The target is the toxin ParE1/3/4.

Target sequence: MVQIKWAKRALHDLHEIYEFIATDSPRYAQIQVERIQESVLNLAKFPSLGRQVPEFPHLPYREVLVGNYRVLYRVEEKAGRILVMSVVHGRRLLKEPPNYG

Starting binder: DKVIARRLKLLAKLFFSEEGALKEGEEAVKILLKLKKEGKSKKEVRKAAKKFKKKVKKRHPDDEEVVEDAEFFAGDLGIRILFGKNAEEENQ

The predicted pose of the binder on its target:
């Protein structure tokens, strides 16, 4: 079982998602963030569950889909952890890998 | 306020999930909620985040990641959560 680390960008993304949904429903915003958290917890048991990120097939990035959101992560084998790098809406095309800012 | 507190607690649990860092996340949440209750400005929150960072550095002198995370959470992220879209305004 690997540890989970949320990058600063990913944590900021969760806040932005919460704010976007909470405009209509704070309760639904909470539910969606919890679904994302649960999906990430499963990655601790199954780190290879996600698929390669189609925008950057040569990079060691993976993603899982949670509702309309893509959770981008990488396995940091030497650290024994998963780094959650970003959480983006599924329609958004990534122009740059999360690590380039 | 209940919504903000719940969100801060959730995000702190995610961000400071390692065993040695969990208490730092809890402390950051307490600081932010106190400052919000007292009506403190963004500038005062930034000042408190720097003070918190120094305390975390004393407790974790060999862990730059926890120290940087503490400042980010109590500063940049905390301000965005407490002040919302007005996070960049001085008088909110």

Every structure and binding outcome described here comes from computation, and none from experiment.

## Variant 1: V3Y

The binder is altered by V3Y, and its predicted grip on the target stays about the same. In helix 1, V3 only grazes target Y18, whereas the tyrosine reaches target P26 and R27. The extra surface brings no clear benefit, so the starting binder remains the working design.

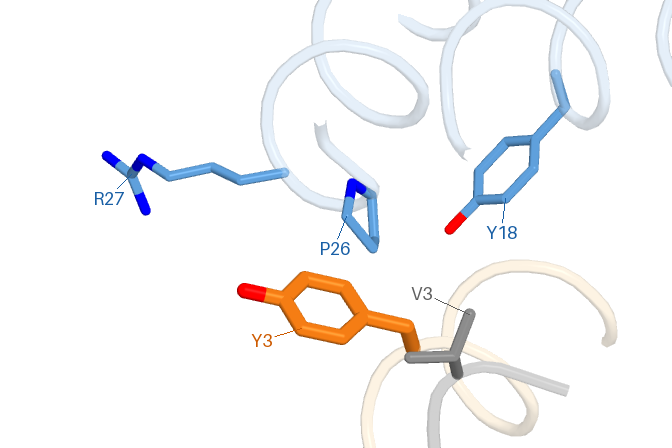
V3Y near target Y18, P26 and R27, with the old side chain gray, the new one orange and target residues blue. Here and below, any dashes link polar atoms that lie close in one sampled model; the text follows the consensus of the predictions, so the two can differ.

## Variant 2: D69N

With D69N, predicted affinity worsens. The helix 4 aspartate forms a salt bridge with target K5, which the neutral asparagine merely brushes. Binder E65 picks up a bridge to K5, while binder F15 loses target W6. Either loss could contribute, and the edit is dropped.

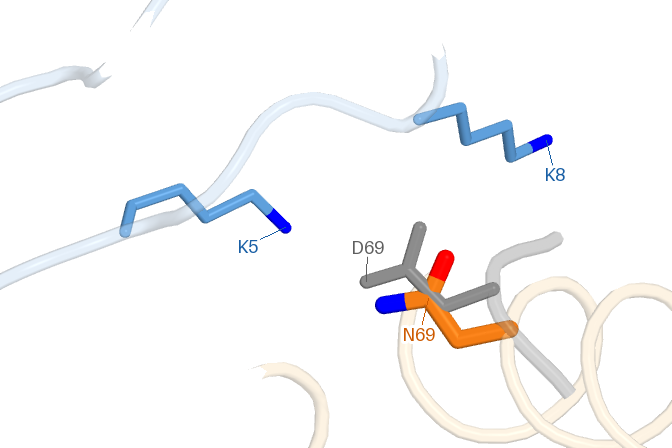
D69N beside target K5 and K8.

## Variant 3: R6T

Under R6T, modelled binding is essentially unaffected. The helix 1 arginine lies against target Q30, and the shorter threonine scarcely reaches it. That contact appears to matter little, and the working design keeps R6.

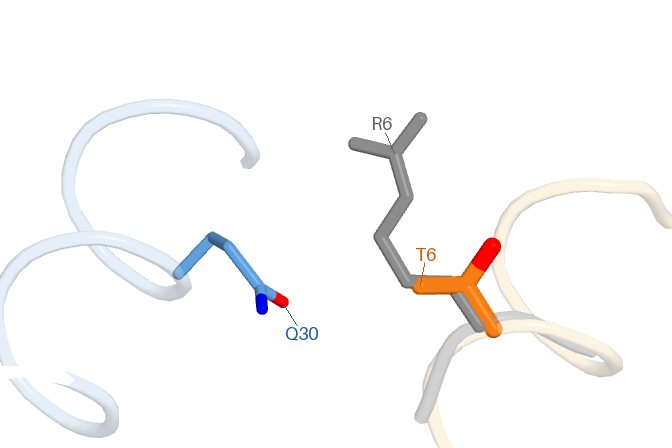
R6T beside target Q30.

## Variant 4: R7S, L10V, E68K

This variant combines R7S, L10V and E68K, and the predicted verdict is a severely impaired binder. Beforehand, binder R7 meets target Y18 and E19, L10 covers target V33, and E68 in helix 4 skims target K8. The edits shorten two helix 1 side chains and reverse a charge near a target lysine. No reliable bound structure emerges, so the damage cannot be traced to any one edit, and none is kept.

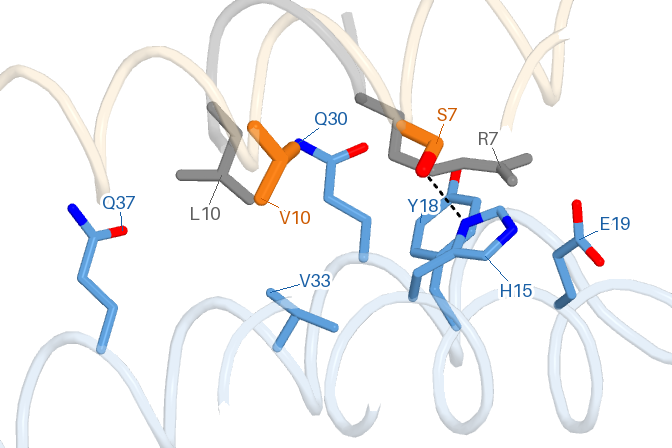
R7S and L10V with target H15, Y18, E19, Q30, V33 and Q37.

## Variant 5: R7F

R7F tightens the binder's predicted grip. The arginine rests on target Y18 and forms a salt bridge with target E19. Phenylalanine gives up the bridge but settles among target H15, Y18 and V33, and its backbone hydrogen bonds to target Q30. Binder R6 also gains a bridge to target E34, while binder L11 and F73 lose target L11.

A flat, nonpolar ring probably fits this aromatic and aliphatic patch better than a flexible, charged chain. R7F enters the working design.

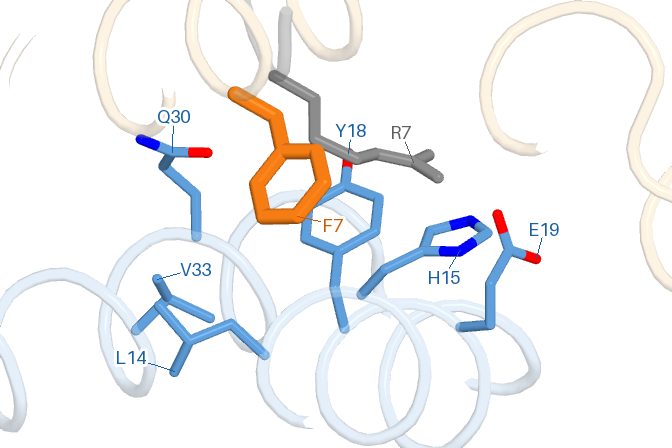
R7F among target L14, H15, Y18, E19, Q30 and V33.

## Variant 6: F15V

With F15V, computed affinity improves. At the end of helix 1, F15 contacts target K8 and L11, and valine retains only L11. Binder L14 and F72 now reach that same leucine as binder L77 leaves it, and binder E65 gains a salt bridge with target K5. The smaller side chain may let its neighbours settle more closely. F15V is carried forward alongside R7F.

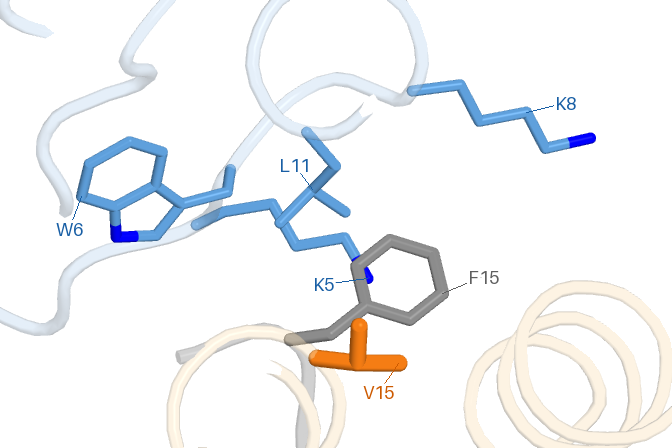
F15V near target K5, W6, K8 and L11.

## Variant 7: R80Y

Under R80Y, predicted binding is worse. The helix 4 arginine lies along target H12, while tyrosine contacts target H15 instead. Leaving H12, or losing a flexible positive side chain, may account for the cost. R80 stays.

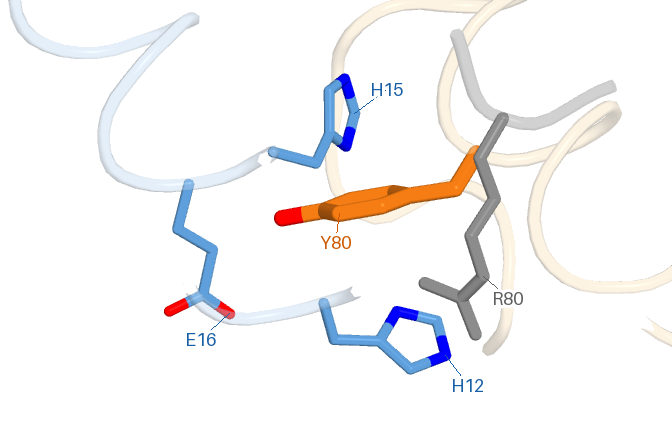
R80Y near target H12, H15 and E16.

## Variant 8: D69N

D69N, now on the design carrying R7F and F15V, gives a roughly equivalent binder by prediction. The salt bridge to target K5 disappears again, and the asparagine makes no lasting target contact.

The cost of this edit evidently depends on its background. Binder E65 already bridges to K5 here, but it also did so in variant 2 once edited, so the contacts do not fully explain the difference. D69 is retained.

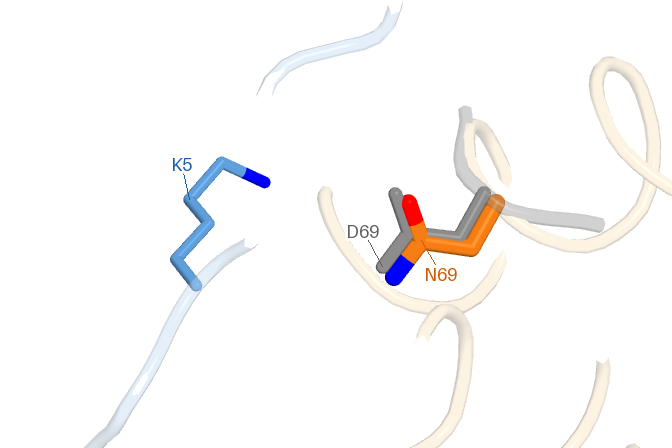
D69N beside target K5.

## Variant 9: L10A

L10A loosens the modelled grip. The helix 1 leucine spans target V33, E34 and Q37, while alanine makes only glancing contact with target Q30 and Q37. A methyl group is probably too short to cover this stretch of target helix. The edit is discarded.

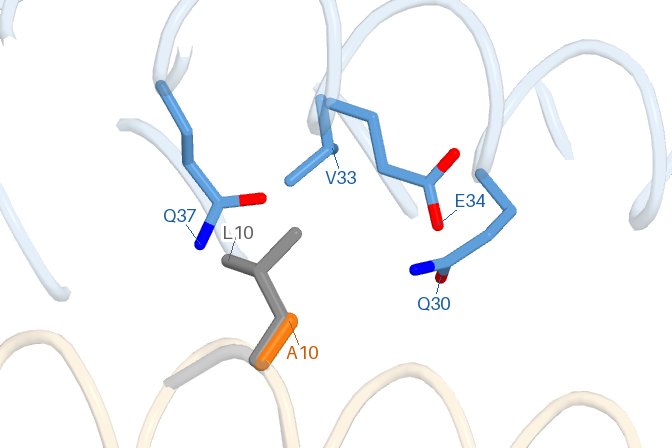
L10A facing target Q30, V33, E34 and Q37.

## Variant 10: R80K

With R80K, expected affinity is more or less maintained. Lysine lies against target H12 as arginine does. Taken with R80Y, this suggests that a long, flexible, positive side chain suits the position, with no special need for arginine. The working design is unchanged.

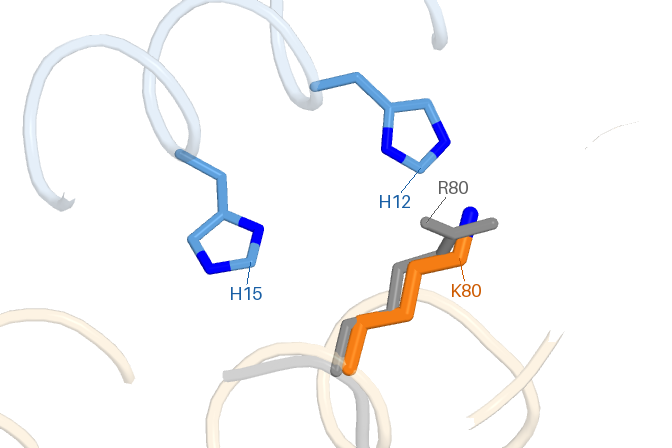
R80K near target H12 and H15.

## Variant 11: L14Y

Under L14Y, predicted binding is far worse. Binder L14, in helix 1, sits among target W6, L11 and Q37. Tyrosine keeps those partners, reaches target L14 and hydrogen bonds to Q37. Further along the helix, however, binder I4 loses target Y18, F7 loses its backbone bond to target Q30, and L10 loses target E34.

The larger ring may shift the whole helix, so local gains come at a wider cost. The leucine is kept.

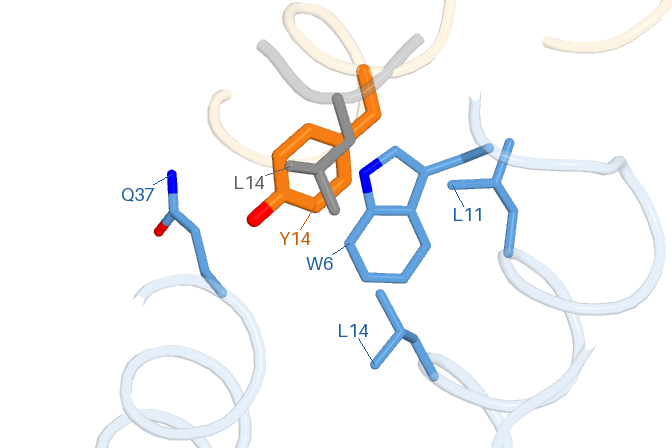
L14Y among target W6, L11, L14 and Q37.

## Variant 12: L14N, E65A, D69W

For L14N, E65A and D69W together, the computed verdict is a greatly impaired binder. The edits put a polar group at the site facing target W6 and L11, and remove the helix 4 acids that pair with target K5 (E65 and D69) and R81 (E65). The complex cannot be modelled with confidence, and the individual effects cannot be separated. All are dropped.

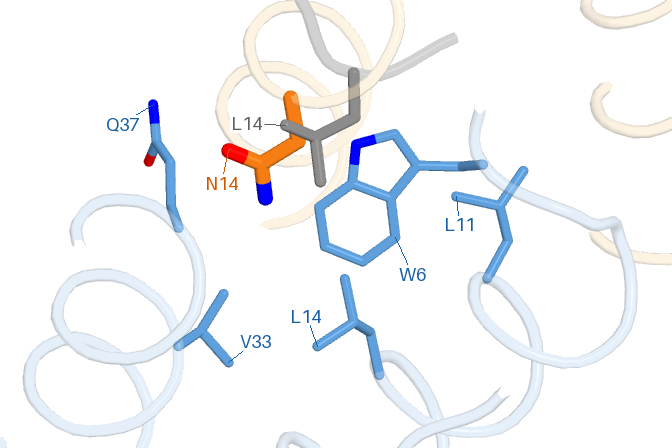
L14N with target W6, L11, L14, V33 and Q37.

## Variant 13: F7V, F72L, I81S

The binder is altered by F7V, F72L and I81S, and its predicted hold weakens. V7 keeps target Y18 and touches Q30, but misses H15 and V33. In helix 4, F72 spans target K8, L11 and H12, while leucine keeps only K8. S81 replaces isoleucine's packing against target H15 with a hydrogen bond.

Binder D76 and R80 gain polar contacts with target H12 and E19, respectively, and binder S17 loses its hydrogen bond to the backbone of target I4. The new polar contacts seem not to repay the lost nonpolar surface, though no single edit can be blamed. None is adopted.

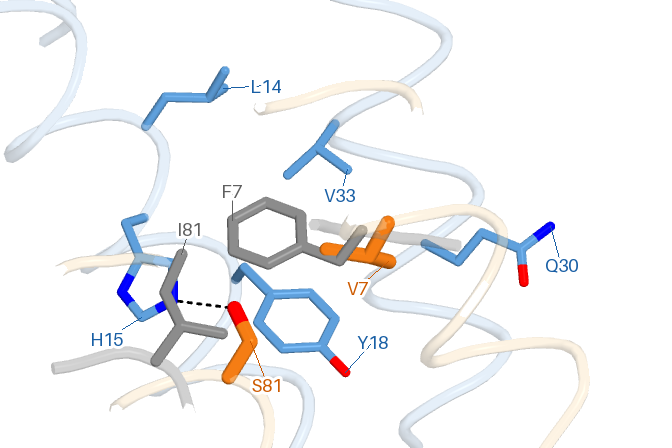
F7V and I81S with target L14, H15, Y18, Q30 and V33.

## Variant 14: V3A, L10F, I81V

With V3A, L10F and I81V, predicted affinity improves. Position 3 trades side-chain contact with target Y18 and P26 for a backbone hydrogen bond to Y18. F10 covers target V33, E34 and Q37, as leucine did, and V81 still meets target H15. Binder L77 regains target L11, while binder I4 loses target Y18 and F7 loses its bond to target Q30.

A broader side chain at position 10 would be consistent with the L10A result, but the credit belongs to the set. All three edits join the working design.

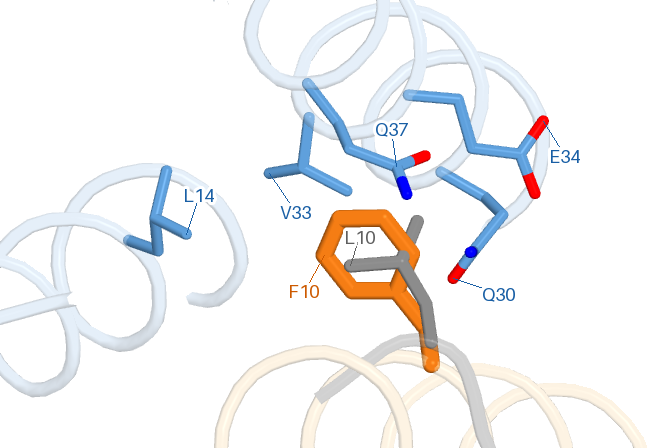
L10F facing target L14, Q30, V33, E34 and Q37.

## Variant 15: L11F

Under L11F, modelled binding is much worse. Binder L11, in helix 1, has only slight contact with target L11 and L14. Phenylalanine presses against both and against target H15, while binder A3 loses its hydrogen bond to target Y18. Crowding is a plausible cause, although the contacts alone hardly explain so large a drop. The edit is rejected.

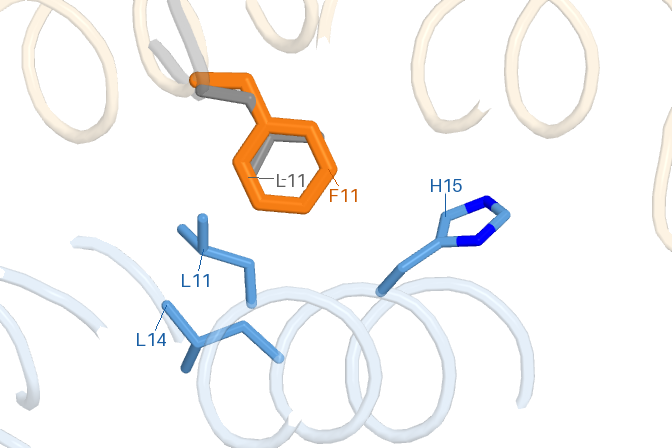
Binder L11F against target L11, L14 and H15.

## Variant 16: F7R

The predicted verdict on F7R is an impaired binder. Arginine keeps target Y18, hydrogen bonds to target H15 and restores the salt bridge with target E19, but it leaves target V33. The binder's A3 hydrogen bond to Y18, E65 bridge to K5 and V81 contact with H15 also go. This mirrors variant 5 and supports a preference for the aromatic ring, so F7 stays.

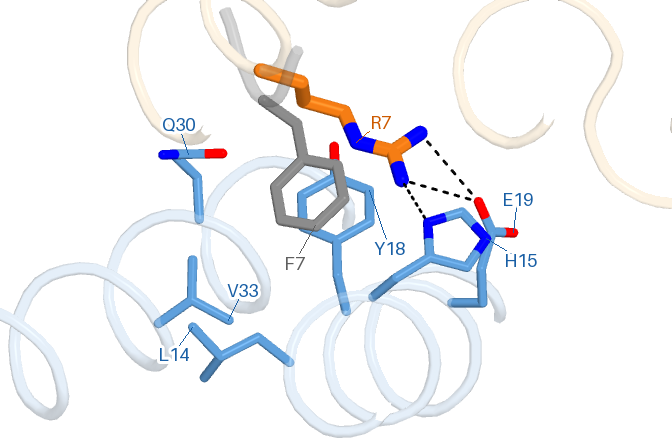
F7R among target L14, H15, Y18, E19, Q30 and V33.

## The final design

Variant 14 is the best overall, carrying V3A, R7F, L10F, F15V and I81V. It is predicted to bind far better than the starting binder, with a confidently modelled interface.

Final sequence: DKAIARFLKFLAKLVFSEEGALKEGEEAVKILLKLKKEGKSKKEVRKAAKKFKKKVKKRHPDDEEVVEDAEFFAGDLGIRVLFGKNAEEENQ

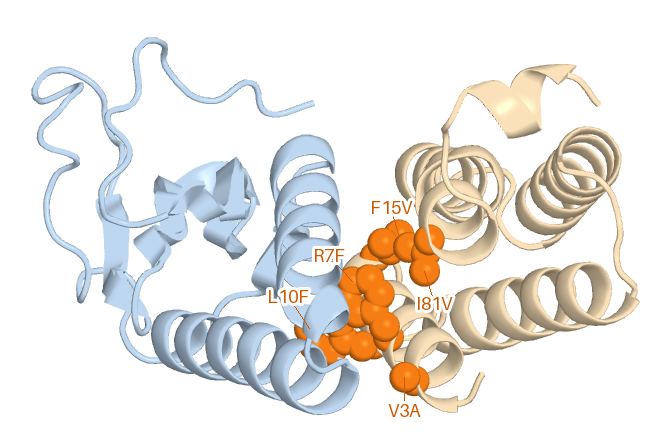
The final complex, with the target pale blue, the binder pale orange and side chains that differ from the start as orange spheres.

## What this target wants

The predictions favor nonpolar side chains of the right size along binder helix 1. Position 7 prefers phenylalanine against target H15, Y18 and V33, even at the price of a salt bridge. Position 10 needs bulk, leucine or phenylalanine, over target V33, E34 and Q37. Near target W6 and L11, smaller is better: leucine at binder positions 11 and 14 and valine at 15 each outperform an aromatic. Positions 3 and 6 appear more tolerant.

On helix 4, the favored design offers acids at 65 and 69 to target K5, with E65 also reaching target R81, although D69 is not always needed. Arginine or lysine suits position 80 beside target H12. F72 across target K8, L11 and H12, and a nonpolar residue at 81 against target H15, are reasonable to keep, though neither is tested alone.

The predictions argue against aromatics at binder positions 11, 14 and 15, alanine at 10, arginine at 7 and tyrosine at 80. Added contacts are a poor guide by themselves, since the largest predicted losses from single edits come from side chains that touch more of the target.